# Substitutions in an antibody Fv against a Terriglobus nucleotidyl transferase domain protein

The target is a polymerase nucleotidyl transferase domain-containing protein from Terriglobus.

Target sequence: MNGRHEIDSRREQIEAICREHGVARLLVFGSVLRDDFNPDTSDIDLLVKFMPNVQKPWAGEYTDLQSAMEALFRRRVDVIPEGSIKNPYRLVNIEREQELLYAA

Starting Fv, with heavy (HC) and light (LC) chains each numbered sequentially: VH: QVQLVQSGAEVKKPGSSVKVSCRASGGTFSRYAYSWVRQAPGQGLEWMGGIFLILGTTHYAQKFQGRVTITADASTSTAYMELSSLRSEDTAVYYCARIGAEEQDGKLIYLPAFGYWGQGTLVTVSS VL: AIRMTQSPSSVSASVGDRVTITCRASQSVFRSLAWYQQKPGKAPKLLIYSASRLQSGVPSRFSGSGSGTDFTLTISSLQPEDFATYYCQQDFDLPFTFGPGTKVDIK

Modelled complex:
Amino acid sequence: MNGRHEIDSRREQIEAICREHGVARLLVFGSVLRDDFNPDTSDIDLLVKFMPNVQKPWAGEYTDLQSAMEALFRRRVDVIPEGSIKNPYRLVNIEREQELLYAA
Amino acid sequence: QVQLVQSGAEVKKPGSSVKVSCRASGGTFSRYAYSWVRQAPGQGLEWMGGIFLILGTTHYAQKFQGRVTITADASTSTAYMELSSLRSEDTAVYYCARIGAEEQDGKLIYLPAFGYWGQGTLVTVSS
Amino acid sequence: AIRMTQSPSSVSASVGDRVTITCRASQSVFRSLAWYQQKPGKAPKLLIYSASRLQSGVPSRFSGSGSGTDFTLTISSLQPEDFATYYCQQDFDLPFTFGPGTKVDIK
Repeated sequence: MNGRHEIDSRREQIEAICREHGVARLLVFGSVLRDDFNPDTSDIDLLVKFMPNVQKPWAGEYTDLQSAMEALFRRRVDVIPEGSIKNPYRLVNIEREQELLYAA
Repeated sequence: QVQLVQSGAEVKKPGSSVKVSCRASGGTFSRYAYSWVRQAPGQGLEWMGGIFLILGTTHYAQKFQGRVTITADASTSTAYMELSSLRSEDTAVYYCARIGAEEQDGKLIYLPAFGYWGQGTLVTVSS
Repeated sequence: AIRMTQSPSSVSASVGDRVTITCRASQSVFRSLAWYQQKPGKAPKLLIYSASRLQSGVPSRFSGSGSGTDFTLTISSLQPEDFATYYCQQDFDLPFTFGPGTKVDIK
């Protein structure tokens, strides 16, 4: 199954959402970049950095972006702050399989 | 076929040290992380630390920092945990555990959950 | 360190019942959450990883859900072999931490 089609078919919409939400940088990683992606059940995993002045109460900038991306992809999307993952073996996985989607 | 076999039960006096071994088979030893998890009688599970061999790093829970030393010997595919300055509260079963992994397109994708566990080593600390 | 809690601490249930166990993290661990089963005198056994992925060889009556801070393990139809203690564990950040456990007893 080709998870990259989920991304490539939505490139313009991803960029529009990123501009609207004040995203400085967005990366995708995980199963969407691999052959084990299940189009019915797999999540999409995103790493995000926001522009400096975007902060909202209760991390609202992350939940707002997550909601917008879930509506776009019609599946669960995890929006993860860049630099927040500290488990070395999760970081090794990400380092091996990531792709830049947007940069301001 | 991944197996983790631990050394046998030990009875120790307060103030002494214990070194528990965990011999791994059924895989490439140096690619994985090996952790130590203990369980006091009637209590829950407590991560003590781990050795993350692909990265060459060792990490300890703050509670055990300064008393625990985790090492590995690649020539024997064996991980070790040494706990010093033993107290009666250190009486527990000590487990070694290894992370999982899947191969995808010739690359190893790690599954950081503990898919493989040793049989446990009871360490009793009593006067 | 990320604190993990579980609810309930114990439950008594009959064979065939649906059993639900919850786990809460003190901060978001996203989907980096595992569930283990432990029977007396035995090592823990991995059931669920990445919040909802079933480990190979685990019966399909077990399922996991949730993300962020709130997670659920469900046994859809409890079997006699399922009485055990169940632990959640986050693997997002070091130190790895476990929930205090939920004991499931058969009535």

All structures and effects on binding are computed predictions, untested by experiment.

## LC D93E

Once LC D93E is introduced, the Fv is predicted to become a much weaker binder. In CDR-L3, both the aspartate and the longer glutamate rest against target K86, while elsewhere HC Q104 loses contact with target D36. With the charge and local partner preserved, the contacts do not readily explain so large a drop. The parent sequence keeps aspartate.

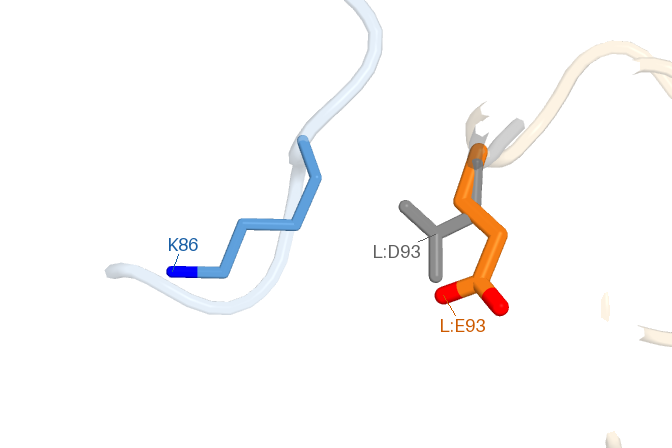
LC D93E beside target K86, with the old side chain in gray, the new one in orange and the target in blue. The close-ups each come from a single predicted structure, whose polar contacts are dashed; the description keeps to bonds found in a majority of the models.

## HC L55F

Upon HC L55F, the complex is expected to form more readily. The CDR-H2 leucine lies against target P88 and V92, whereas phenylalanine meets P88 and Y89 on the same helix. LC L94 loses its contact with target P88. Aromatic rings often pair well with proline and tyrosine, but this exchange of contacts does not establish the cause of the gain. The variant becomes the parent sequence.

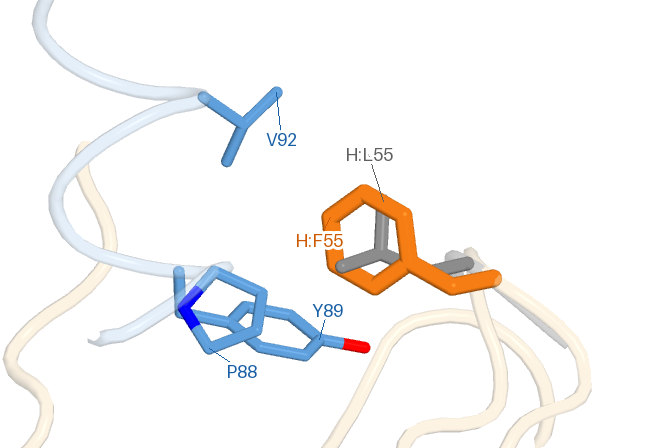
HC L55F with target P88, Y89 and V92.

## HC Y110D

HC Y110D probably impairs binding severely, according to the model. The CDR-H3 tyrosine nestles against target Y89 and V92 and makes a backbone hydrogen bond with target N93. The variant cannot be placed reliably on the target, so its contacts are unknown. A short, charged side chain is plausibly a poor replacement for a ring on this largely nonpolar patch. Tyrosine stays.

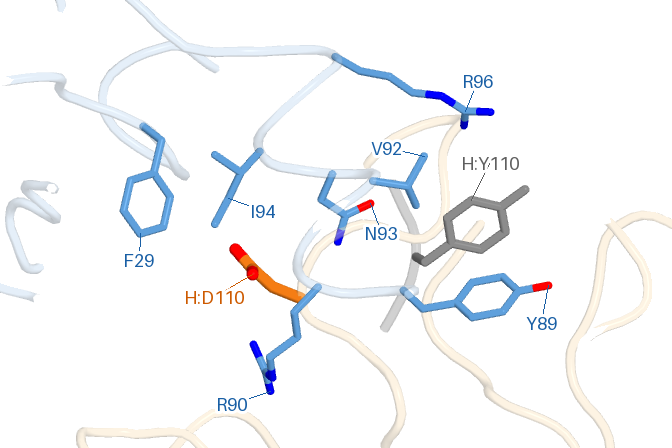
HC Y110D, laid onto the parent sequence's pose, with target residues including Y89, V92 and N93.

## HC D105A

Set against the parent sequence, the HC D105A variant is predicted to bind about the same. The CDR-H3 aspartate touches target D35, bringing like charges together, while alanine has no persistent target contact. Relieving that repulsion might seem useful, but it may cost little to begin with, perhaps because water screens the charges. The substitution is not carried forward.

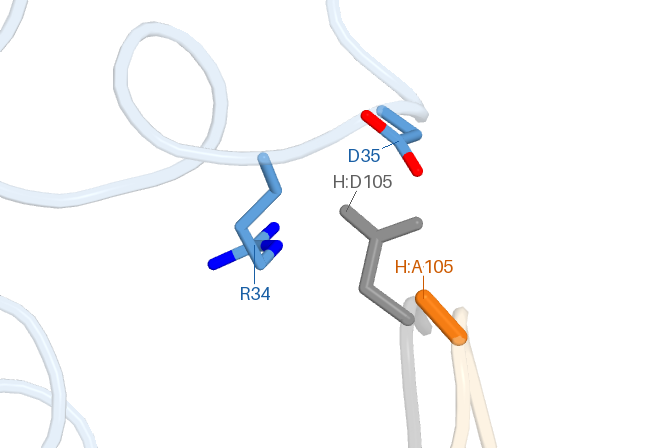
HC D105A near target R34 and D35.

## HC Y32H

Variant HC Y32H brings a large loss of predicted affinity. The CDR-H1 tyrosine has a backbone hydrogen bond with target Y89, whereas histidine makes no lasting contact. LC S32 also stops packing against target R90. Tyrosine may help hold its loop in position, which would explain how changing a side chain disturbs a backbone bond. The parent sequence is unchanged.

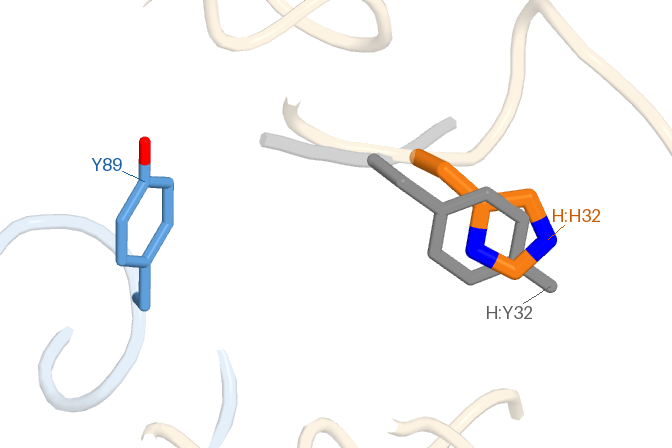
HC Y32H beside target Y89.

## LC S50D

For LC S50D, the model expects binding to rise. The CDR-L2 serine only grazes target R90, but aspartate forms a salt bridge with it, joining LC D91 around the positive side chain. An unfavorable approach between LC R31 and target R76 also disappears. Better charge pairing is the likely reason for the gain, and LC S50D joins HC L55F in the parent sequence.

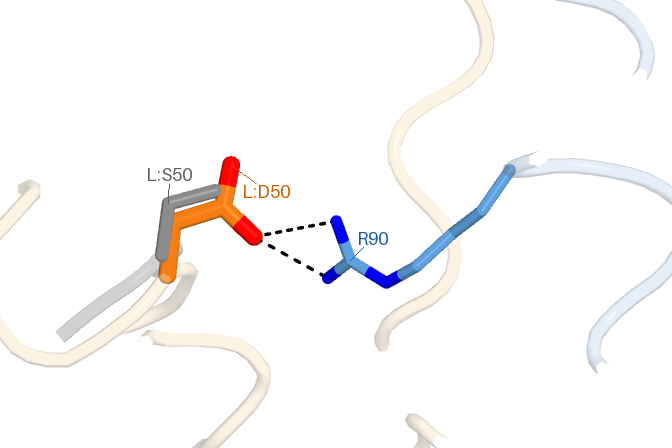
LC S50D beside target R90.

## LC D91W

With LC D91W in place, the Fv becomes a far weaker binder in the model. The CDR-L3 aspartate makes a salt bridge with target R90 and a backbone hydrogen bond with target N87. No dependable bound arrangement emerges for tryptophan, so we can only infer that lost charge, added bulk or both are responsible. Aspartate is retained.

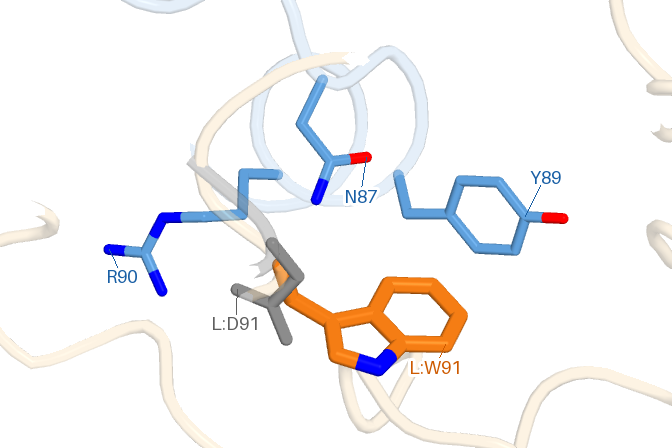
LC D91W with target N87, Y89 and R90.

## LC D93E on the updated parent sequence

Upon LC D93E, now alongside HC L55F + LC S50D, the complex is predicted to form less readily. Once again either acid rests against target K86, and the contacts leave the loss unexplained. Seeing the same direction in both backgrounds suggests that the shorter side chain suits this loop better. The variant is set aside.

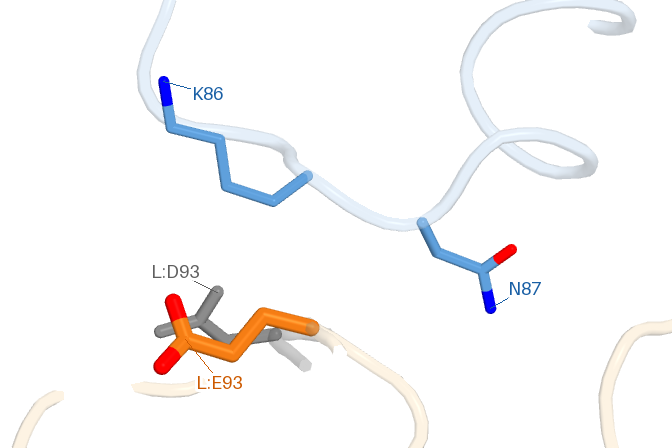
LC D93E with target K86 and N87.

## LC F30H

LC F30H probably makes little difference to modeled binding. The CDR-L1 phenylalanine lies across target D78, I80 and P81 on a strand. Histidine keeps the packing with D78 and I80, loses P81 and adds a hydrogen bond to D78. The polar gain may roughly offset the nonpolar loss. The parent sequence keeps phenylalanine.

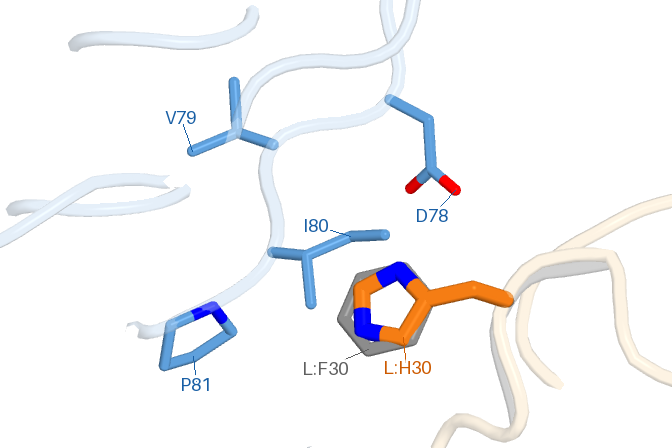
LC F30H with target D78, V79, I80 and P81.

## HC I54F

Compared with the parent sequence, the HC I54F variant is expected to bind about equally well. In CDR-H2, phenylalanine preserves isoleucine's packing and backbone hydrogen bond with target Y89 and also reaches target V92. Meanwhile, a backbone hydrogen bond with Y89 shifts from HC Y32 to HC A33. The larger ring seems to be accommodated without a net benefit, and isoleucine stays.

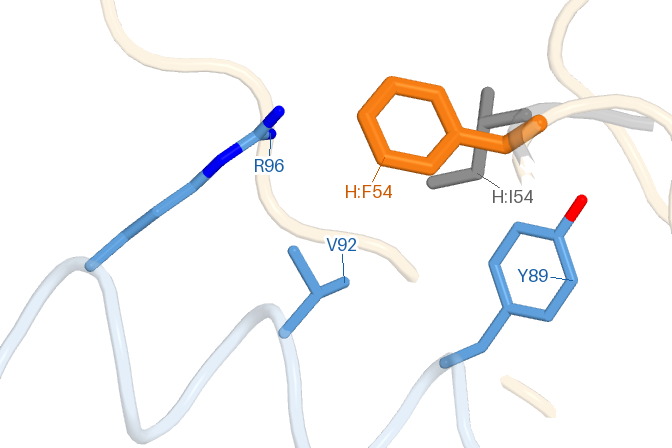
HC I54F with target Y89, V92 and R96.

## LC D50W

Variant LC D50W gives a loss of predicted affinity. Tryptophan leans against target R90 but cannot replace aspartate's salt bridge, and LC S32 loses its packing there. LC R31 gains packing with target D78, yet gives up a salt bridge with target D45 and again approaches the like-charged target R76. Charge appears more useful than bulk at LC position 50, where aspartate remains.

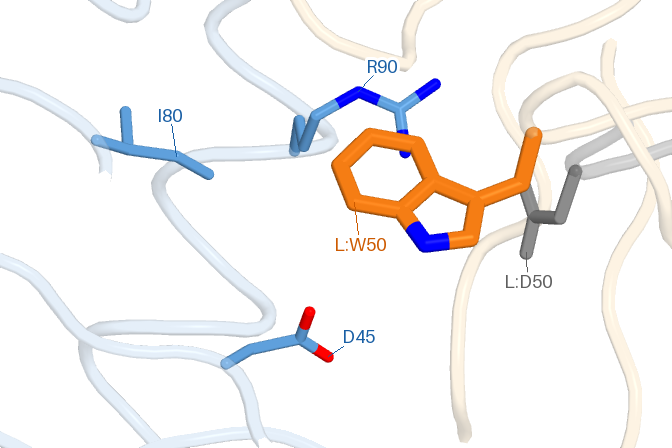
LC D50W with target D45, I80 and R90.

## LC D91N

For LC D91N, the model expects binding to fall sharply. Asparagine keeps the backbone hydrogen bond with target N87, but the salt bridge to target R90 becomes an ordinary hydrogen bond. Next door, LC F92 loses a backbone-to-backbone hydrogen bond with target K86. Because asparagine is nearly the size of aspartate, this variant points to the missing charge more clearly than tryptophan does. It is not kept.

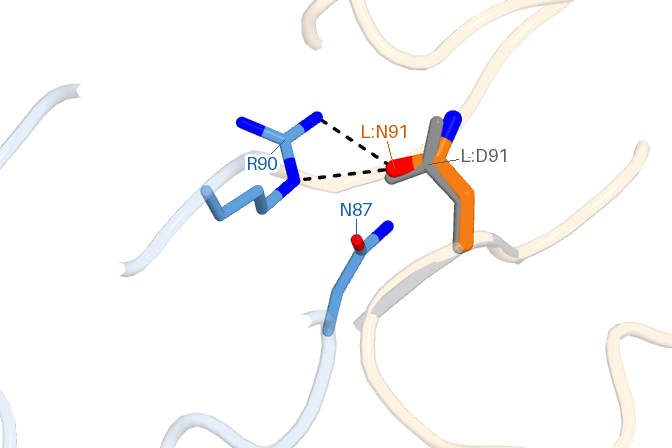
LC D91N with target N87 and R90.

## LC D93Y

Once LC D93Y is introduced, the Fv is expected to be a weaker binder. Where aspartate sits against target K86, tyrosine only brushes K86 and S84. New packing between LC R31 and target D78 apparently does not compensate. Together with the glutamate variants, this suggests a preference for a side chain that is both short and acidic. Aspartate stays.

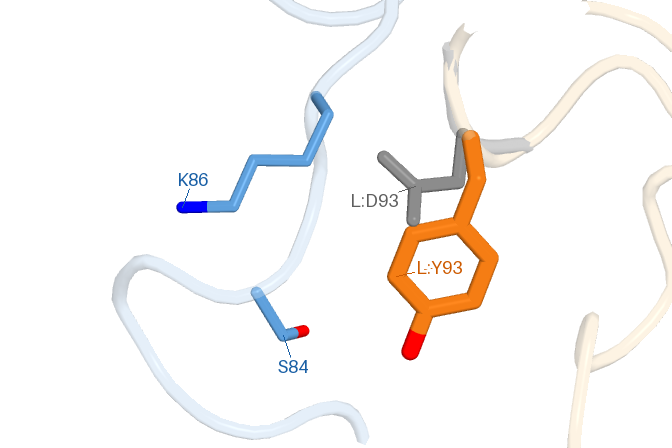
LC D93Y with target S84 and K86.

## HC D105K

Upon HC D105K, the modeled complex forms about as readily as before. Lysine turns the like-charge encounter with target D35 into a salt bridge with some packing. Yet negative, neutral and positive residues all fare similarly here, suggesting that this loop contact contributes little. The parent sequence is unchanged.

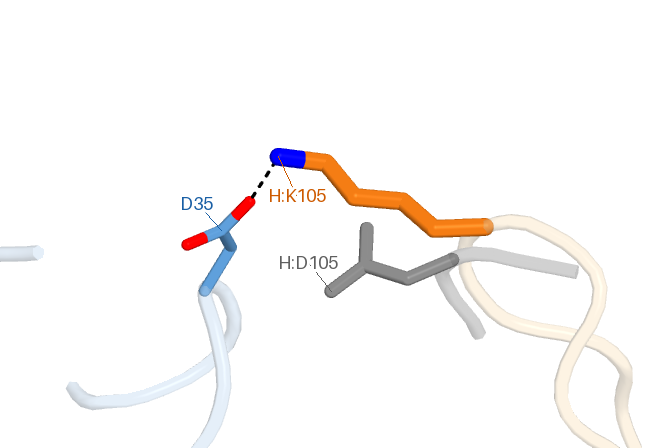
HC D105K beside target D35.

## HC F55S

HC F55S probably leaves predicted binding about the same. In the current parent sequence, phenylalanine covers target P88, Y89 and V92, while serine scarcely reaches P88. HC A33 gains a backbone hydrogen bond with target Y89, but LC F92 loses its backbone bonds with target K86 and N87, and LC D93 leaves K86.

The contacts do not explain this tolerance, which cautions against crediting the earlier HC L55F gain simply to ring packing. Phenylalanine is retained.

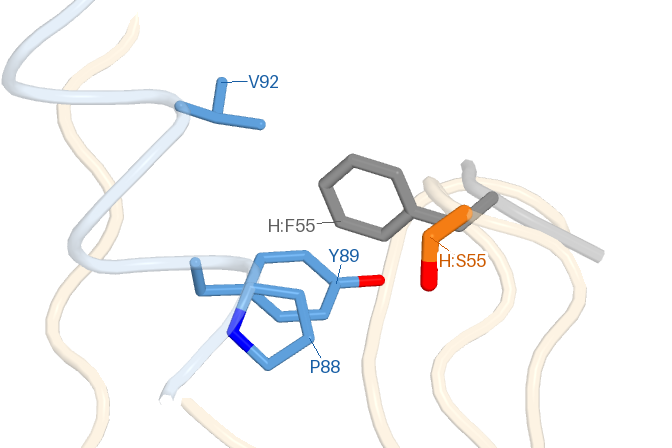
HC F55S with target P88, Y89 and V92.

## HC A33T

Against the parent sequence, the HC A33T variant is predicted to bind far more weakly. The CDR-H1 alanine sits against target Y89. Threonine keeps that contact and adds backbone and side-chain hydrogen bonding, so the contacts alone do not account for the loss. Its branched, polar side chain may crowd Y89 or be costly to bury. Alanine stays.

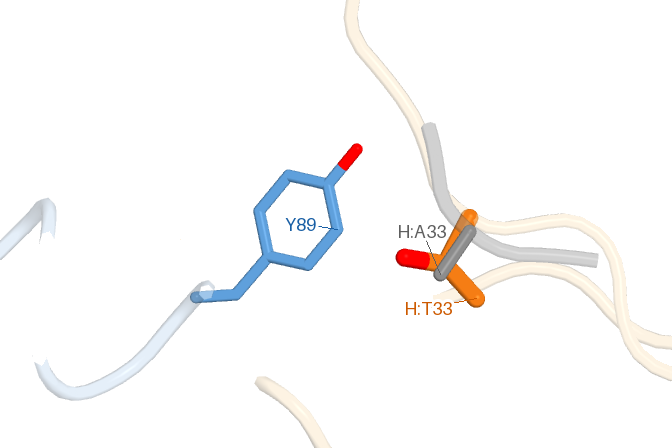
HC A33T beside target Y89.

## HC L55F + LC S50D

The best design overall carries HC L55F + LC S50D. Its interface is modeled with confidence, and it is predicted to bind far better than the starting Fv.

Final sequence: VH: QVQLVQSGAEVKKPGSSVKVSCRASGGTFSRYAYSWVRQAPGQGLEWMGGIFLIFGTTHYAQKFQGRVTITADASTSTAYMELSSLRSEDTAVYYCARIGAEEQDGKLIYLPAFGYWGQGTLVTVSS VL: AIRMTQSPSSVSASVGDRVTITCRASQSVFRSLAWYQQKPGKAPKLLIYDASRLQSGVPSRFSGSGSGTDFTLTISSLQPEDFATYYCQQDFDLPFTFGPGTKVDIK

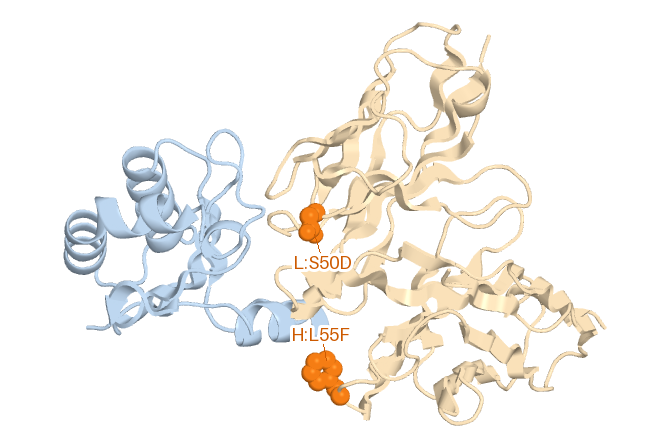
The whole final complex, with the target in pale blue, the binder in pale orange and the side chains of HC F55 and LC D50 as orange spheres.

## What this target wants from a binder

The predictions favor negative charge around target R90, supplied by aspartates at LC 50 and LC 91, and a short acid at LC 93 beside target K86. Around target Y89 and V92, they favor tyrosine at HC 110 and HC 32, with a small alanine at HC 33.

Other positions allow more freedom. At HC 55, phenylalanine is favored over leucine, though serine does about as well as phenylalanine. HC 54 accepts isoleucine or phenylalanine, LC 30 accepts phenylalanine or histidine, and HC 105 shows no clear charge preference.

The predictions argue against removing either acid beside target R90, lengthening LC D93, enlarging HC A33, or trading HC Y32 or HC Y110 for smaller polar residues.